Side-chain requirements of a minibinder against an Acinetobacter ChbG/HpnK family deacetylase

An exposed strand poses a particular chemical problem: its backbone needs hydrogen-bond partners in the proper register, while the side chains around it need complementary packing. At this site on the ChbG/HpnK family deacetylase from Acinetobacter, such a strand lay alongside a partly hydrophobic, partly polar helix and a proline-rich loop.

Target sequence: MAKVCYCADDFAMNAEISDAIIQLIEQGALQATSCMTQSDLWETAAAKLKPFSDRVDIGLHLNLTHTFASGNLVFPLPMLIVRAWSASLNRELITQCIEEQWDLFVSVLGKQPDFIDGHQHIHQFPFIRDILLQLLKEKKFTGWIRNLQQPINPPPYRFKTRMLSALGSNSLASVHDKFHRTLILSGFCLLKIAKISL

Starting 77-residue minibinder: MKKWLAIDKDGNVYDVITPDDSDSPEVAEDVEVYPLSSEAARGRRIIARILEEKGLKIPVFVRRDGDRLNIFIDFLQ

Backbone model:
Amino acid sequence: MAKVCYCADDFAMNAEISDAIIQLIEQGALQATSCMTQSDLWETAAAKLKPFSDRVDIGLHLNLTHTFASGNLVFPLPMLIVRAWSASLNRELITQCIEEQWDLFVSVLGKQPDFIDGHQHIHQFPFIRDILLQLLKEKKFTGWIRNLQQPINPPPYRFKTRMLSALGSNSLASVHDKFHRTLILSGFCLLKIAKISL
Amino acid sequence: MKKWLAIDKDGNVYDVITPDDSDSPEVAEDVEVYPLSSEAARGRRIIARILEEKGLKIPVFVRRDGDRLNIFIDFLQ
């Protein structure tokens, strides 16, 4: 019998998606959800999510490609891909953007994210991945990072999936494995990582 | 009745139902099938019902980790 873990992305992106995710959690259908903390709905949506913190993993859904009313930093995805591969992004600006999203998560939910992923999988892009991993080390992060290597999925994702593999999901897995080794020192983090990866 | 998650060569995800005594569903050779626990099958029904009620068309992103399937619901494309 296959064990299934259901994760819903894009919590707080809009009211309809957020309400759907809450209903799915209430019905016991989801094990995880990741949040877009730059949304002007974030505080209101998070208040509905917070009571479920012991029942589901609540992650940070990093965003660099979707525009919110807050005037957040945004890149068109093709440009972001090219600049990440050529290391032509502003490191300080990207770091500040990621830290702001993290701080919005922590200030509203009162805890660190249980996991990290990225809208359009940006967390696996070179350059961005390296900044993220350094920040997670500085924050003493003990959660997990979503790995999208080798999905078995629908055609609309095949090109994007192959691009993600080429853009360093293998490199992320290698650095992610080193990051997991660092977390093993607590023993508890190893057990958490093993459950999520299974 | 047993429920199976089927994934065709094009990556389309659908359900197959068989009698309880069936060892495998009758599907095309290039279709991968995964037997679902009753809990996983219930979760799929709930997800399909609620998303249909809200008019949300949801791509599903599936990653296999040994005997586990991680299914991601990505509302933004």

All structures and binding outcomes described here were computed, and none was measured. In the starting model, binder strand 5 paired with the target backbone from K3 to D9. Binder helix 1 lay against target Y6 and the helix bearing A20, Q23 and L24, while binder strand 4 met the target loop around I152. Each variant was made from, and compared with, the best design up to that point, termed the parent sequence.

(1) The I47F+K54Y variant was predicted to bind far less strongly. In helix 1 of the parent sequence, I47 rested on target Y6, L24 and A29, and K54 on target A20. The variant could not be placed reliably on the target. The aromatic rings may have been too bulky for this face, although their separate effects were unknown.

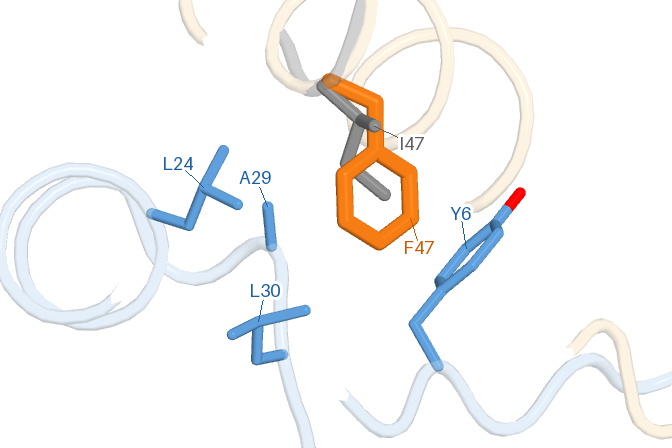
I47F laid onto the parent pose near target Y6, L24 and A29, with the old side chain gray, the new one orange and target residues blue. Only one of the repeated predictions is pictured each time, with dashes for its possible hydrogen bonds; the text follows the consensus of the predictions, so the two can differ.

(2) Under R44Y+I50M, predicted affinity held roughly steady, and the parent sequence was retained. In helix 1, Y44 made a backbone hydrogen bond to target Y6 where arginine had packed, and M50 covered target Q23 and L24 as isoleucine had. The binder shifted and lost backbone bonds to target A2 and I152, with no evident net cost.

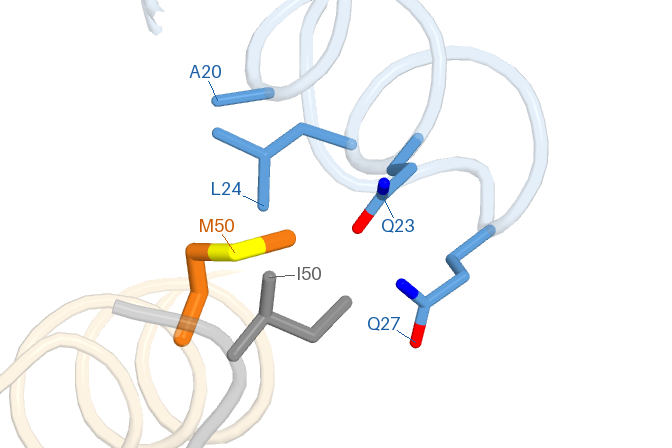
I50M near target Q23, L24 and Q27, with the old binder laid onto the new pose.

(3) R63Q was tried, and binding rose, according to the model. On binder strand 4, arginine had leaned on target N147 and hydrogen-bonded to the Q149 backbone. Glutamine bonded to the backbones of both and touched target L148. Its shorter, neutral amide appeared to fit this loop better, even though binder D67 lost its backbone bond to target K3. The edit was carried forward.

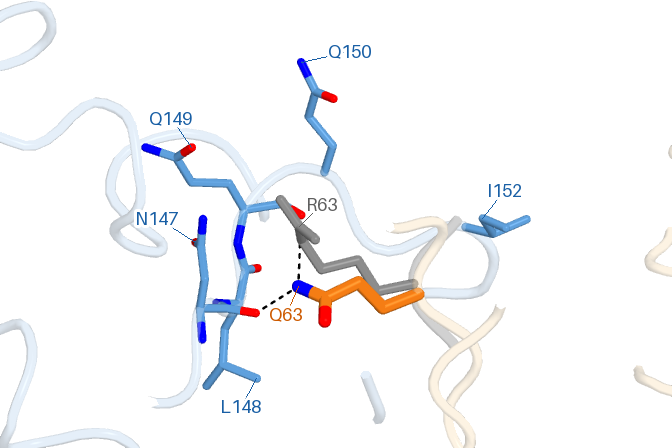
R63Q beside target N147, L148 and Q149.

(4) The prediction was that S37A+I46T strengthened binding. Binder loop residue S37 had only grazed target M1 and A2, whereas alanine formed a backbone hydrogen bond with A2. In helix 1, T46 met target Q27 and A29 as isoleucine had. The new bond offered a plausible explanation, but neither edit was tested alone. Both entered the parent sequence.

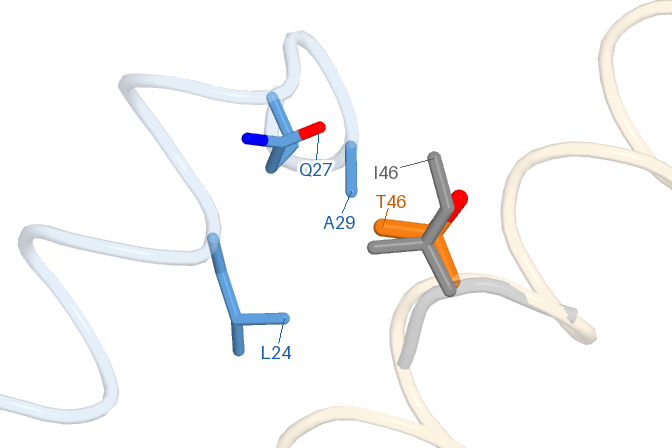
I46T beside target L24, Q27 and A29.

(5) The K54I variant was expected to bind much less strongly. Lysine in helix 1 had lain along target A20 and Q23, and with isoleucine no dependable binding mode emerged. Since acidic target E16 and D19 were nearby, a short, branched hydrocarbon was presumably a poor substitute for a flexible chain with a charged tip.

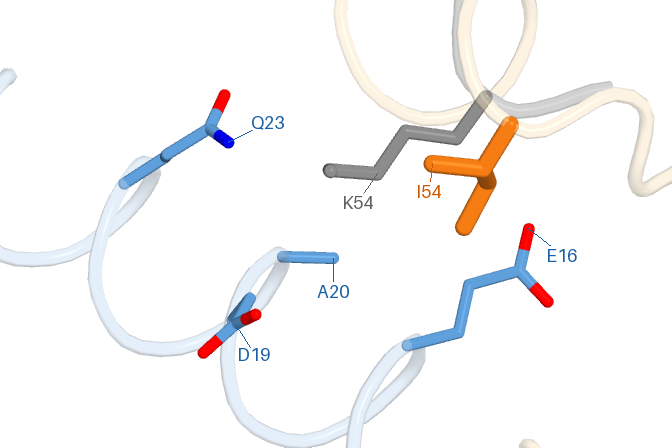
K54I beside target E16, D19, A20 and Q23.

(6) Under F75R, computed affinity went down sharply. In the loop after binder strand 5, phenylalanine had nestled against target I17 and I21 while its backbone bonded to target D10. Arginine kept no stable contact, and the binder adopted a different pose. This hydrophobic patch was likely unable to accommodate a charged group.

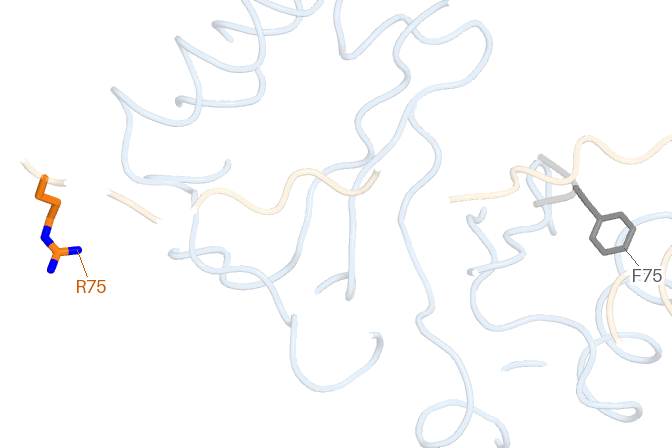
F75R with the old binder laid onto the new pose and no target residue close enough to draw.

(7) L69I was tried, and modelled binding dropped steeply. Either side chain on strand 5 touched target A2, and backbone pairing with target K3 and C5 persisted. The pose shifted, however: binder Y34 gained contact with target A2, but binder A37 lost its bond there, and binder I7 and I50 parted from target N153 and Q27, respectively. Moving the side-chain branch nearer the backbone may have disturbed how the whole binder was seated.

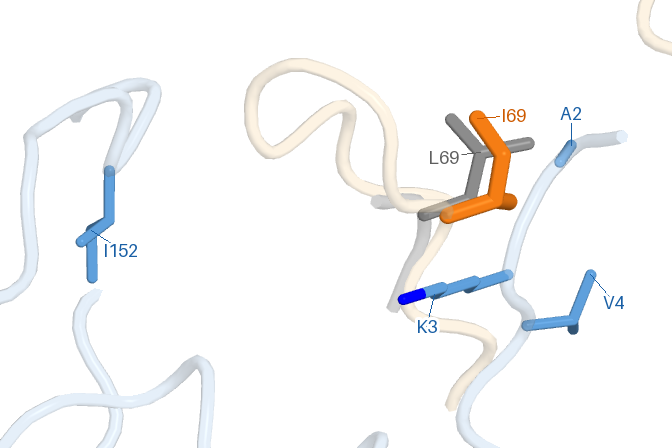
L69I beside target A2, K3, V4 and I152.

(8) The expectation from modelling was that I47M+K54R weakened binding. In helix 1, M47 preserved the packing on target Y6 and L24. Where lysine had touched target A20 and Q23, R54 formed a salt bridge with E16, lay against D19 and A20, and hydrogen-bonded to Q23. Binder I7 lost contact with target N153, but the contacts otherwise left the decline unexplained.

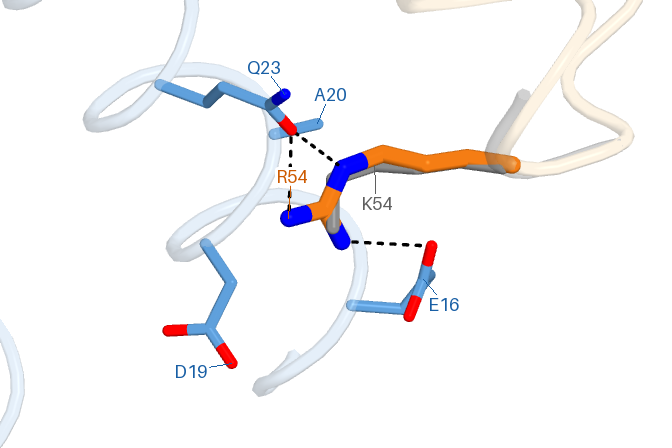
K54R beside target E16, D19, A20 and Q23.

(9) The P35M+R68M variant was computed to bind far more weakly. On strand 3, M35 reproduced proline's contacts with target M1 and A2. On strand 5, M68 spread over target K3, V4 and C5, where arginine had met only V4. Elsewhere, packing was gained at target P155 and P156 and lost at E16 and Q27. These mixed changes did not account for so large a fall.

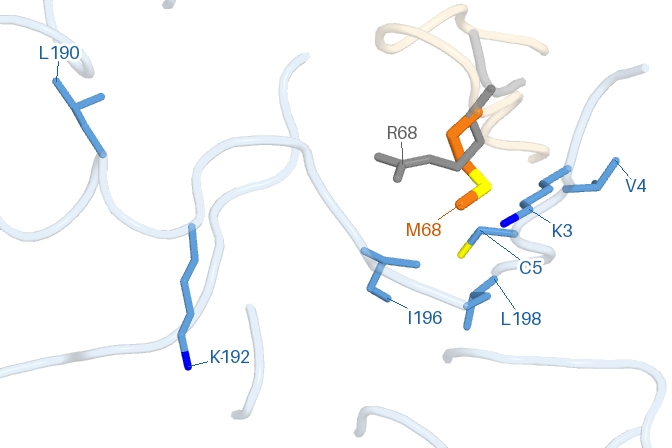
R68M near target K3, V4, C5 and I196.

(10) Under Q63I+L69Q, predicted affinity went down. Binder position 63 abandoned the backbone of target N147 and Q149 to pair with C5, packing among C5, C7, W144 and R146. Binder position 69 left target A2, K3 and C5 to bond with I145 and N147. Exchanging polar and hydrophobic character between strands 4 and 5 apparently favored a different, poorer pose.

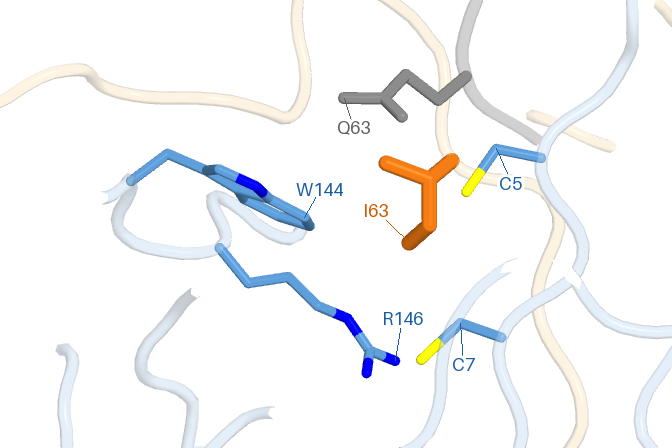
Q63I near target C5, C7, W144 and R146, with the old binder laid onto the new pose.

(11) I50V+N70Q was tried, and binding fell in the model. In helix 1, valine retained target Q23 and L24 but no longer reached Q27, while position 70 on strand 5 only brushed target C5 before and after. Binder R49 gained a hydrogen bond to target Q27, and binder R44 lost one to target Y6. Thinner helix packing may have contributed, though the edits were not separated.

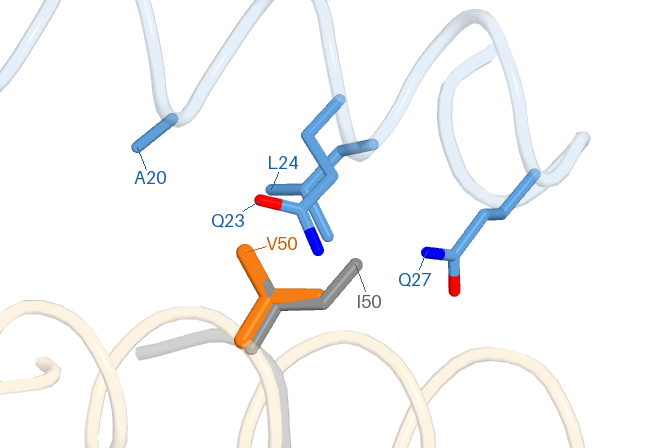
I50V beside target A20, Q23, L24 and Q27.

(12) The calculations suggested that G11K+D67V greatly weakened binding. G11 on binder strand 2 had made a backbone hydrogen bond to target N153, while binder loop residue D67 scarcely reached target A2 and K3. The variant had no well-defined placement. Lysine may have crowded the target loop, or valine may have strained the binder's own loop.

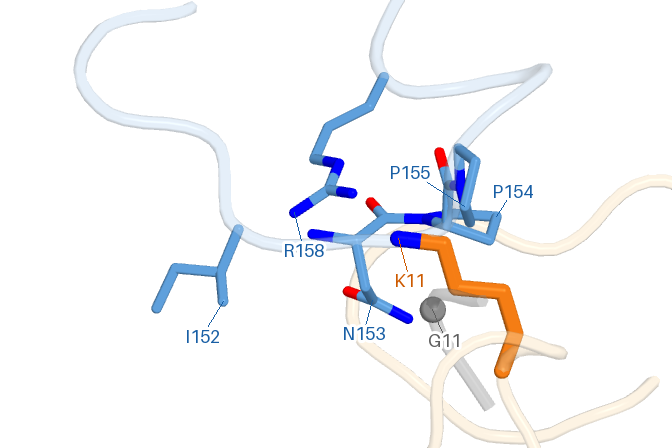
G11K laid onto the parent pose near target I152, N153 and P154.

(13) The F75L variant was predicted to bind less strongly. Leucine in this binder loop still met target I17 and I21, but the backbone bond to target D10 disappeared, as did some packing at target Y6, Q27 and N153. The predicted penalty was milder than with arginine, suggesting that hydrophobicity met part of the requirement and the ring's size or shape supplied the rest.

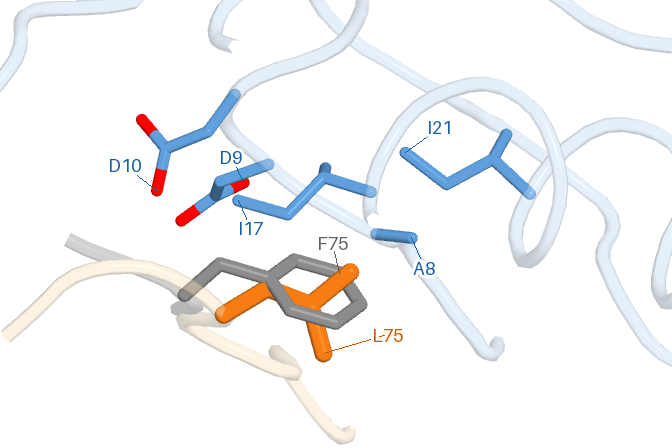
F75L beside target D10, I17 and I21.

(14) Under D10A+T46I, computed affinity went up. The binder's own D10, in a loop, had skimmed target P154 and P155, and alanine skimmed only P154. The restored isoleucine in helix 1 touched target Q27 and A29, as threonine had. The contacts thus explained little, although removing a charge near prolines or enlarging the nonpolar helix surface could have helped. Both edits were kept.

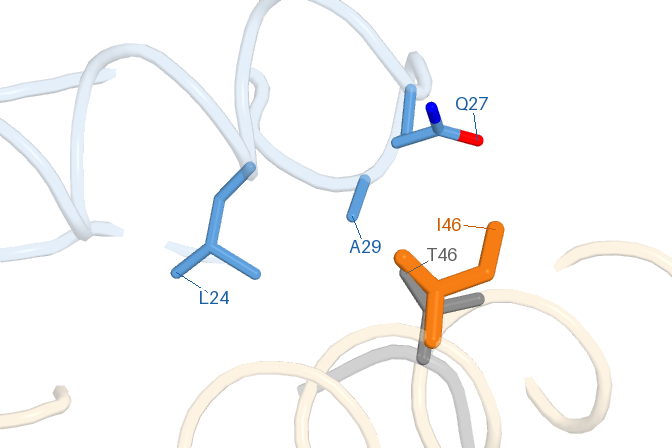
T46I beside target L24, Q27 and A29.

(15) P35A was tried, and modelled binding stayed about level. Alanine on strand 3 gave up proline's packing on target M1 but kept the backbone bond with A2, while binder I47 and V62 gained contacts with target A29 and I152, respectively. The proline ring therefore seemed dispensable, but the edit was not adopted.

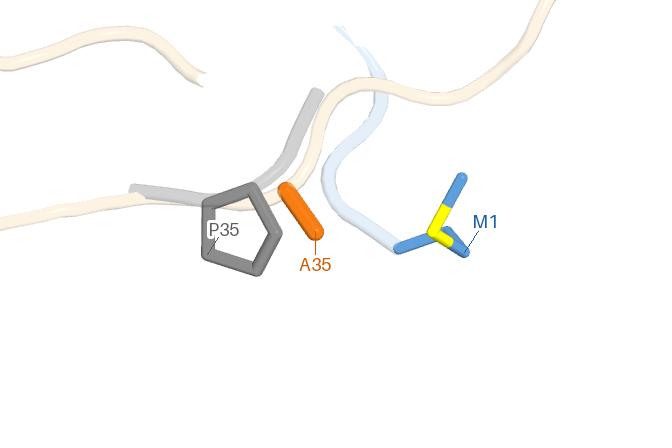
P35A beside target M1.

(16) The prediction was that F61M+D65Y left binding essentially unchanged, and the parent sequence stood. On strand 4, F61 had spanned target P151 and P154 through Y157, whereas methionine touched L148 and P151. Binder position 65 remained peripheral, near target L190 instead of L191. Broad aromatic coverage of the loop appeared unnecessary, unless the edits offset each other.

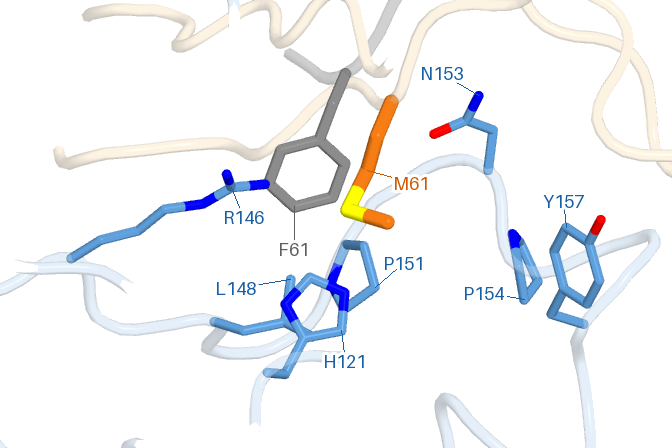
F61M near target L148, P151, P154 and Y157.

The best design was variant 14, which differed from the start by D10A+S37A+R63Q, position 46 having returned to isoleucine. It was predicted to bind far more strongly than the starting design, through a confidently modelled interface.

Final sequence: MKKWLAIDKAGNVYDVITPDDSDSPEVAEDVEVYPLASEAARGRRIIARILEEKGLKIPVFVQRDGDRLNIFIDFLQ

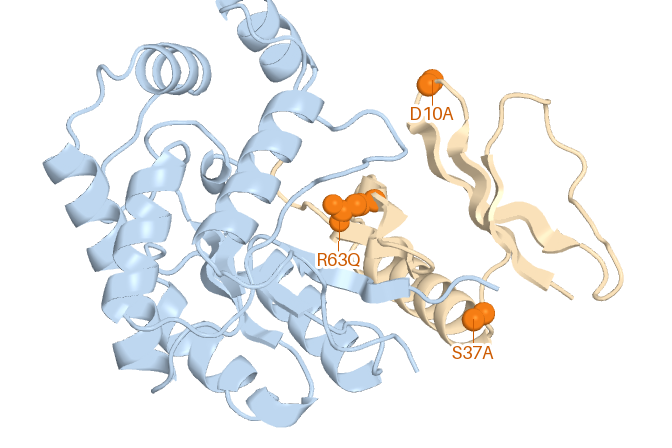
The final complex, with the target pale blue, the binder pale orange and side chains that differ from the start as orange spheres.

Overall, the predictions favored a binder whose L69, I71 and I73 paired with the target's exposed strand, with leucine at 69 and an aromatic F75 against target I17 and I21. At the target loop, they favored a neutral amide at binder position 63, the only gain traced to a single edit. Along the target helix, they favored retaining binder I47 and I50 for hydrophobic packing and K54 at the polar rim. Alanines at binder positions 10 and 37 each came in a favored pair of edits, while positions 35, 44, 50, 61 and 65 tolerated certain replacements.

The predictions argued against a charged or smaller side chain at binder position 75 and against isoleucine at 54 or 69. Paired edits also cautioned against aromatics at 47 and 54, methionines at 35 and 68, reversed polarity at 63 and 69, and replacing G11 and D67 together. Neither a conservative substitution nor an added salt bridge guaranteed that predicted affinity would be preserved.